The target is a DUF3168 domain-containing protein: MIYKEHIKRLLQDVTGLKVTPFFSVGPYPAIVYKHTPVSGGLLLESQLEIRIIGKVYDDLLNIKQKVVEVLDNPDMDYKDYEGFSYHSELAGGGDLFNDTIQMWECITIFTMTWRCK

The starting antibody Fv, numbered sequentially along each chain, is: VH: QVQLVESGGGVVRPGRSLRLSCAASGFTFSSYAMNWVRQAPGKGLEWVAYIVPRSGFAYYRDSVKGRFTISRDDSKNTLYLQMNSLRTEDTAVYYCARDLAPAGKRFLFGVGMAVWGLGTTVTVSS VL: DIVMTQSPLSLSVTPGEPASISCRSSQSLLARDGDSYLDWYLQKPGHSPQLLIYLGSNRASGVPDRFSGSGSGTEYTLKISRVEAEDVGVYYCMQSWSYPWTFGQGTKLEIK

Folding the sequences together gives this model.
């Protein structure tokens, strides 16, 4: 619960976009994230799905590149952000056009290990 | 007092470059997103570019992508617009503008450009 | 791109009388949380633009209460309850709902 606010603030600081959990309320471009814990204990494992939503596909690719630069750390180094220690690696993704809202969605998926302080 | 002052405008031929500067004072520059907005002679307002504080991530209107680069130096409280491959349709008064709220509050992306400079004139003619 | 259409494009008003300017967007500017991403600006002759109204209906600091903004979705209105000589200039609406941000074409307000 507390770590979700840190993920939101990190992504907002990096991209300057509104970041919300699960679904977007606008404006656009916007970021939606889903953080799914997969194990507990002192070091928690989770899946982090980042969806970047907007009208101009190439702009979303630039935003995605920045998100990947921040979160993809294959060297196993832990980072600290506002009291959370975490490590994340790019695990996948895909792009789609959402006909309902008439916007592109660029999806990136990270594996994350983190610790509550 | 909050103030923005643009400089670097001038008369140039098509294909040339100019660099605009916007000096900021009276507020914590590193906390605010910044904009460039232009106005062609006798025409309306047109948004050009936007830059996020700290990370420096930037957004552009299509007609200037690849030619213009917005940047900032937070240590000098200065916003820049590098304009390359200038065209006659880039002729305008260029304003820098600050968003109403600092970044990281209820995010107000591009909402309420509350502080404007006086503008600097760019004329591109053959 | 979201097209912003202002009406009327020109307005001549007797001092002390009300004025109303409309702005229509080609797409809804209303967020699920209730904010409308629509601002109003005034550019007085020879001056830089100044913010009047943000997020549909909020007056910017120092803006007289004779200015009000209303509307939702795709239809927005700026009202001036009693026009004064200092209100002369060009009024612009702008959307910040979807990239790129776009202005209306402007409404020139003149005194009688």
């Amino acid at each position: 619960m507390i770590y979700k606010e840190h993920i939101k603030r990190l992504l907002q600081d990096v991209t300057g976009l509104k970041v919300t959990p699960f679904f977007s309320v606008g404006p656009y471009p916007a970021i939606v994230y889903k953080h799914t814990p997969v194990s507990g204990g002192l070091l928690l494992e989770s899946q982090l799905e980042i969806r970047i939503i907007g009208k101009v596909y190439d702009d979303l690719l630039n935003i995605k590149q920045k998100v990947v630069e921040v979160l993809d750390n294959p060297d196993m180094d832990y980072k600290d952000y506002e009291g959370f220690s975490y490590h994340s690696e790019l695990a996948g993704g895909g792009d789609l056009f959402n006909d309902t809202i008439q916007m592109w969605e660029c999806i990136t998926i990270f594996t994350m290990t983190w610790r509550c302080k | 007092q909050v103030q923005l002052v643009e400089s670097g405008g001038g008369v140039v031929r098509p294909g040339r470059s100019l660099r605009l500067s916007c000096a900021a004072s009276g507020f914590t520059f590193s906390s605010y997103a910044m904009n460039w907005v232009r106005q062609a002679p006798g025409k309306g307002l047109e948004w050009v570019a936007y830059i996020v504080p700290r990370s420096g991530f930037a957004y552009y209107r299509d007609s200037v992508k690849g030619r213009f680069t917005i940047s900032r130096d937070d240590s000098k409280n200065t916003l820049y617009l590098q304009m390359n491959s200038l065209r006659t349709e880039d002729t305008a008064v260029y304003y820098c503008a600050r968003d109403l709220a600092p970044a990281g509050k209820r995010f107000l992306f591009g909402v309420g450009m509350a502080v404007w400079g006086l503008g600097t004139t760019v004329t591109v003619s053959s | 791109d979201i097209v912003m259409t202002q009406s009327p494009l020109s307005l001549s008003v007797t001092p002390g009388e009300p004025a109303s300017i409309s702005c229509r967007s080609s797409q809804s500017l209303l967020a699920r949380d209730g904010d409308s991403y629509l601002d109003w600006y005034l550019q007085k002759p020879g001056h830089s633009p100044q913010l009047l109204i943000y997020l549909g209906s909020n007056r910017a600091s120092g803006v007289p209460d004779r200015f009000s903004g209303s509307g939702s979705g795709t239809e927005y209105t700026l009202k001036i309850s009693r026009v004064e000589a200092e209100d002369v200039g060009v009024y612009y609406c702008m959307q910040s709902w979807s990239y790129p941000w776009t202005f209306g074409q402007g409404t020139k307000l003149e005194i009688k």

All structures and binding outcomes here are computed predictions, untested by experiment.

Problem: In the starting template, heavy-chain Y59 hydrogen-bonds to the target's T15 backbone and packs against L17 and I63, while light-chain Y99 meets target Y28 and P29. Do heavy-chain Y59->D and light-chain Y99->L together make a better or a worse binder?

Solution: A far worse one, by prediction, so the template stays. No reliable pose emerges. Lost aromatic packing may be responsible, though neither mutation is tested alone.

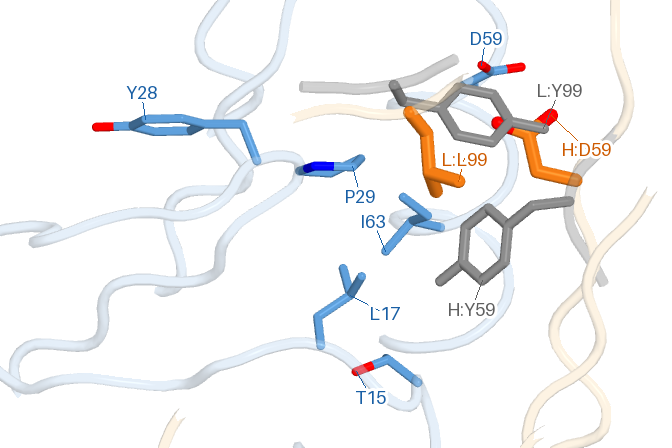
Heavy-chain Y59->D and light-chain Y99->L are overlaid on the template's pose near target T15, L17, Y28, P29 and I63, with old side chains gray, new ones orange and target residues blue. Only one of the repeated predictions is pictured each time, with dashes for its possible hydrogen bonds; the discussion ignores those that don't recur across predictions.

Problem: Light-chain R32 touches target F23 and V25, and light-chain D33 forms a salt bridge with target K18. Which way does binding move with R32->H and D33->L?

Solution: Predicted binding drops sharply, and both are discarded. The complex cannot be modelled confidently, perhaps because leucine cannot pair with the lysine's charge.

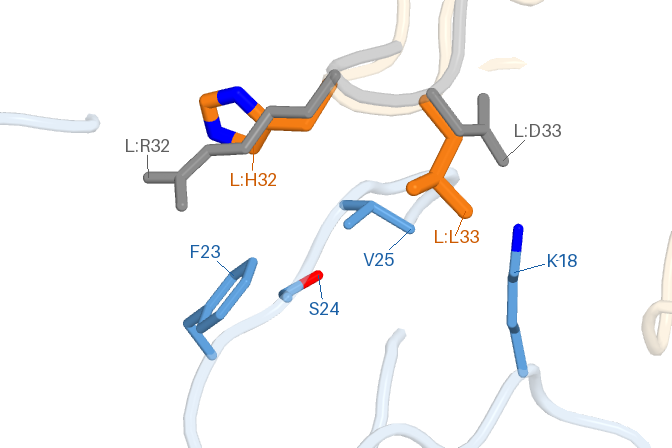
Light-chain R32->H and D33->L are overlaid on the template's pose beside target K18, F23 and V25.

Problem: Heavy-chain F57 rests on the target's helical N62, I63 and K66, and light-chain R32 shares a backbone hydrogen bond with target V25. How do F57->M and R32->K affect complex formation?

Solution: It is predicted to be favoured, and this design becomes the template. Methionine keeps those helix contacts, while lysine keeps the bond and adds one to the target's S24 backbone. Either methionine's flexibility or the added bond could explain the gain.

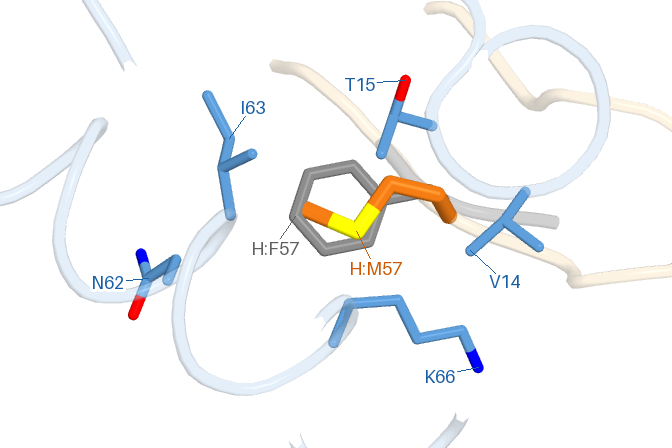
Heavy-chain F57->M is shown with target N62, I63 and K66.

Problem: Heavy-chain S55 hydrogen-bonds to the target's V14 backbone and, through its own backbone, to target K66. What is the outcome of S55->T?

Solution: A predicted reduction in binding, so serine stays. Threonine keeps the V14 bond but only packs against K66. Its branching close to the backbone may fit this loop poorly.

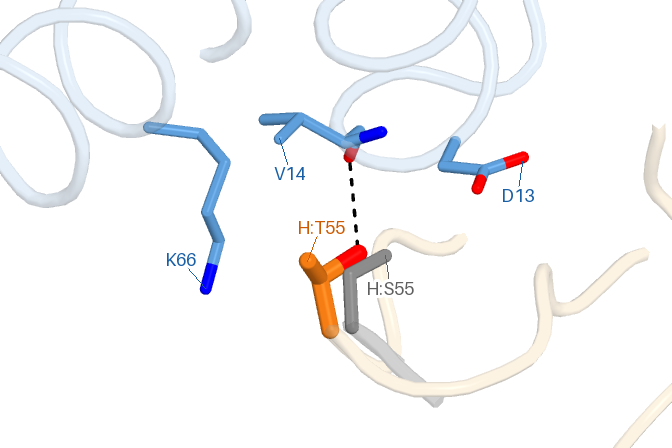
Heavy-chain S55->T is shown with target D13, V14 and K66.

Problem: Light-chain A31 grazes target V25 and G26. Imagine a design differing from the template only by A31->S. How does its affinity compare?

Solution: Predicted affinity is higher, and the mutation joins the template. Serine grazes the same residues, and heavy-chain R54 loses a salt bridge to target D13, so the contacts do not explain the gain.

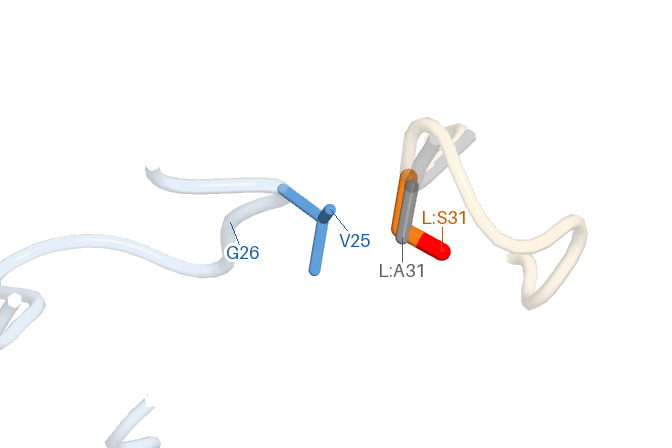
Light-chain A31->S is shown with target V25 and G26.

Problem: Heavy-chain V52 lies against target T15 and G16. Would swapping the template for the V52->S design improve binding?

Solution: No, a setback is predicted, and valine stays. Serine only brushes the target, and heavy-chain S55 loses its bond to target K66. Valine's nonpolar bulk probably helps seat the loop.

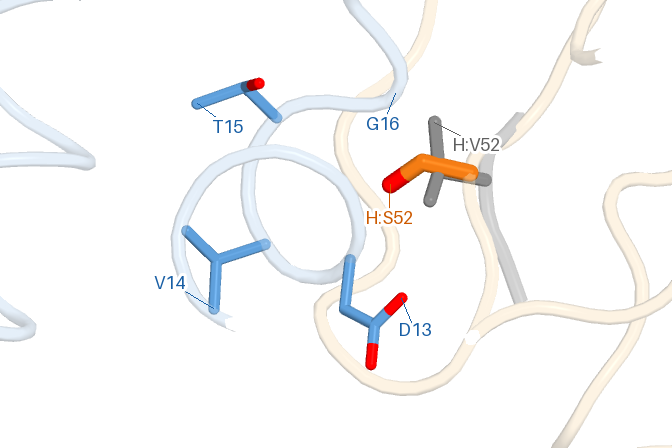
Heavy-chain V52->S is shown with target D13 through G16.

Problem: Heavy-chain F109 contacts target G16. Does F109->W make a better or a worse binder?

Solution: Neither; predicted binding is comparable, and the template stands. Tryptophan also reaches target D13, suggesting room for a larger ring but little reward.

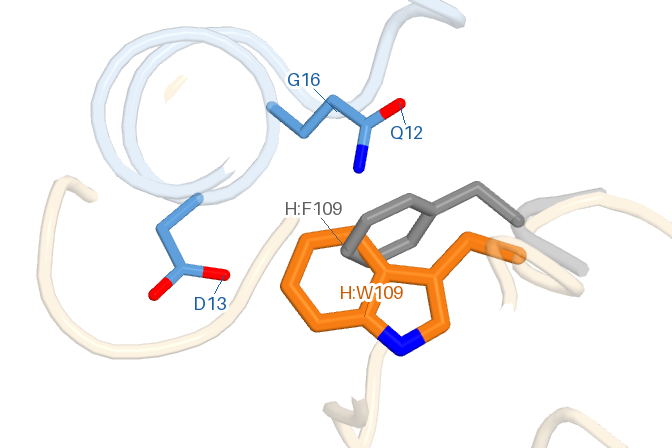
Heavy-chain F109->W is shown with target Q12, D13 and G16.

Problem: Heavy-chain Y59 engages target T15, L17 and I63, while heavy-chain G104 skims target D13. Where does binding go with Y59->E and G104->A?

Solution: Steeply downward in the prediction, so neither is kept. Alanine gains contacts with target R9, Q12 and D13, but glutamate finds no lasting partner, and heavy-chain K65 loses its salt bridge to target D59. Both designs with an acid replacing this tyrosine fare badly, plausibly because the patch is nonpolar and borders a negative charge.

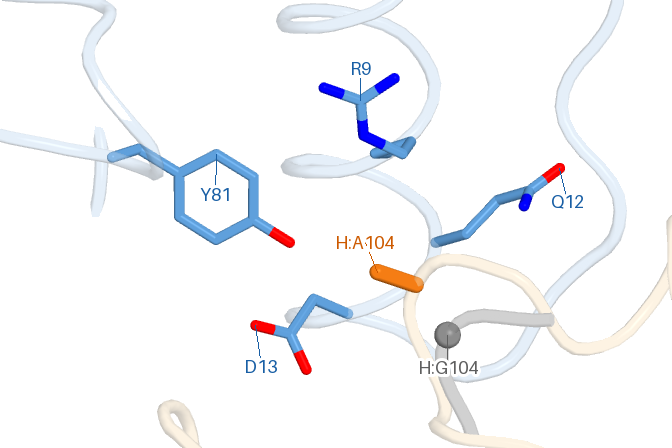
Heavy-chain G104->A is shown with target R9, Q12 and D13.

Problem: Heavy-chain S55 still hydrogen-bonds to target V14 and K66. What does S55->Y do to complex formation?

Solution: It is predicted to be strongly favoured, giving a new template. Tyrosine gives up the V14 bond, keeps the K66 bond and packs against target D13, V14 and V70. Heavy-chain K105 also reaches target R9. Covering the valines likely outweighs the lost bond.

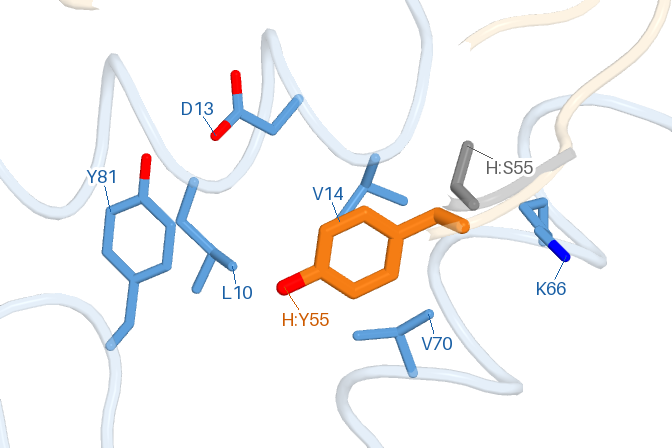
Heavy-chain S55->Y is shown with target D13, V14, K66 and V70.

Problem: Heavy-chain R106 has no persistent contact with the target. What is the binding outcome of R106->K?

Solution: No meaningful shift is predicted, and arginine stays. Lysine also lacks a steady partner and carries the same charge, which probably explains the tie.

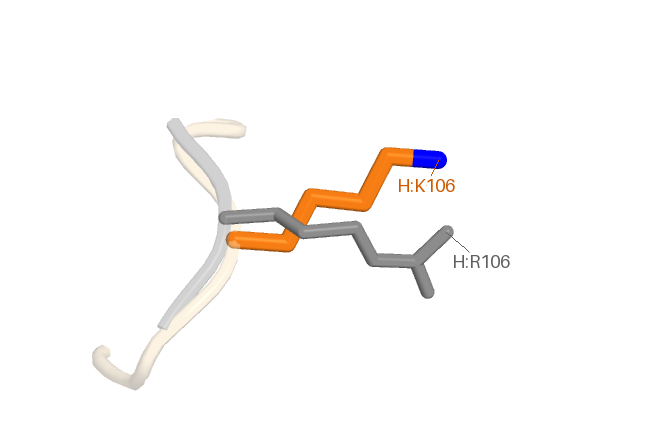
Heavy-chain R106->K is shown with no target residue close enough to draw.

Problem: Heavy-chain F107 covers target Q12, G16, L17 and K18, and light-chain D35 just reaches that lysine. How does affinity compare after F107->Y and D35->S?

Solution: It is expected to be lower, so the template stands. Tyrosine merely brushes K18, and serine makes no stable contact. The added hydroxyl may unseat the ring, though the lost negative charge could also matter.

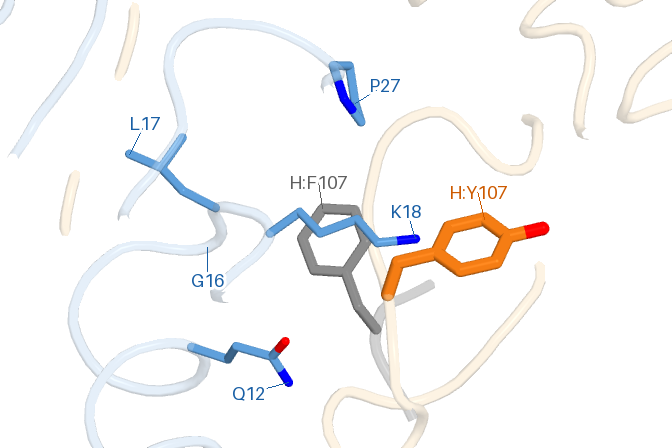
Heavy-chain F107->Y is shown with target Q12, G16, L17 and K18.

Problem: Light-chain K32 leans on target V25, and their backbones hydrogen-bond. Would K32->L improve on the template?

Solution: No, the prediction is a lateral change, and lysine stays. Leucine preserves both interactions, suggesting that positive charge is dispensable here.

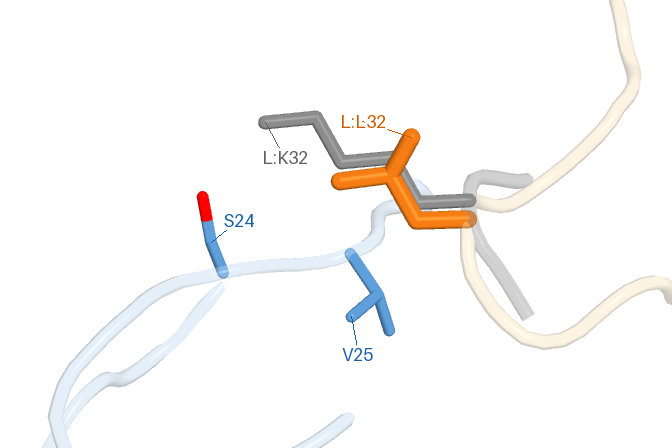
Light-chain K32->L is shown with target S24 and V25.

Problem: Heavy-chain F109 touches target G16, while light-chain W97 spans target G26, P27 and Y28 and bonds to the Y28 backbone. Is the binder better or worse with F109->V and W97->S?

Solution: Worse, as modelled, and both are dropped. Valine retains G16, but serine hardly reaches the target, the pose shifts, and heavy-chain F107 leaves target L17 and K18. Losing tryptophan's broad ring is a plausible cause.

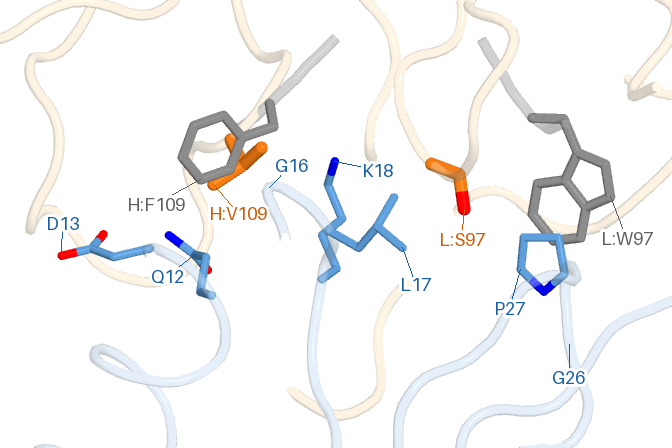
Heavy-chain F109->V and light-chain W97->S are shown with target G16, K18, G26 and P27.

Problem: Heavy-chain M57 nestles against target T15, N62, I63 and K66, and heavy-chain K105 touches target R9. Which direction does binding take with M57->N and K105->Q?

Solution: Far downward, by prediction, so the template is unchanged. Asparagine bonds to the T15 backbone but loses the packing, and glutamine leaves R9. A short polar side chain probably cannot replace methionine, although the two effects are not separated.

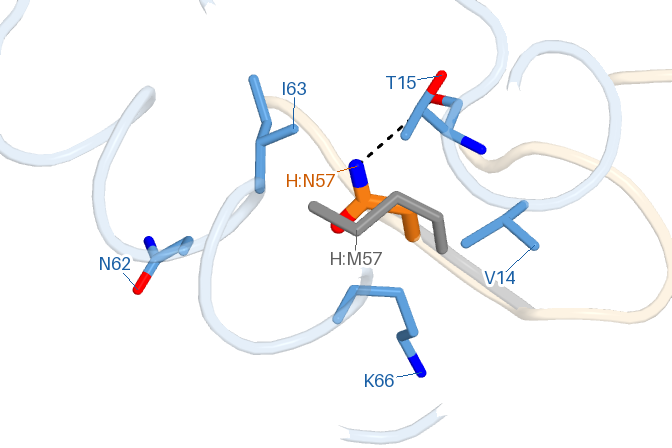
Heavy-chain M57->N is shown with target T15, N62, I63 and K66.

The best design carries heavy-chain S55->Y and F57->M with light-chain A31->S and R32->K. Its interface is confidently modelled, and it is predicted to bind far better than the start: VH: QVQLVESGGGVVRPGRSLRLSCAASGFTFSSYAMNWVRQAPGKGLEWVAYIVPRYGMAYYRDSVKGRFTISRDDSKNTLYLQMNSLRTEDTAVYYCARDLAPAGKRFLFGVGMAVWGLGTTVTVSS VL: DIVMTQSPLSLSVTPGEPASISCRSSQSLLSKDGDSYLDWYLQKPGHSPQLLIYLGSNRASGVPDRFSGSGSGTEYTLKISRVEAEDVGVYYCMQSWSYPWTFGQGTKLEIK

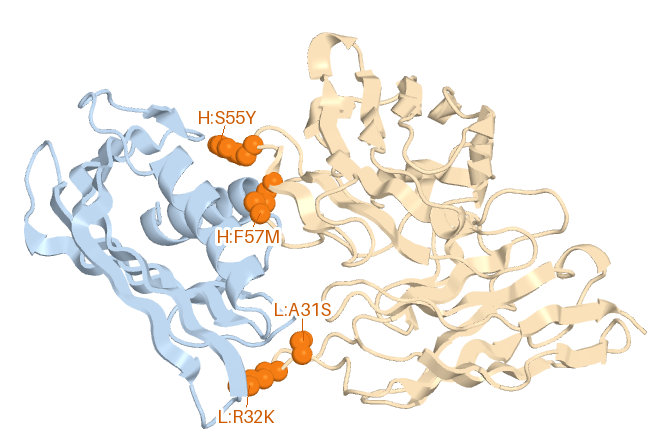
The final complex shows the target in pale blue, the binder in pale orange and the mutated side chains as orange spheres.

The predictions favour aromatic or nonpolar heavy-chain residues against the target's helices and adjoining loop: tyrosine at 55, the clearest single gain, along with valine at 52, methionine at 57, tyrosine at 59 and phenylalanine at 107. On the light chain, they favour tryptophan at 97 over target P27, an acid at 33 facing target K18 and serine at 31, while lysine or leucine serves at 32.

They disfavour serine at heavy-chain 52 and threonine at 55. Paired mutations also argue, less directly, against acids at heavy-chain 59, added polarity at heavy-chain 57 or 107, and a small residue at light-chain 97.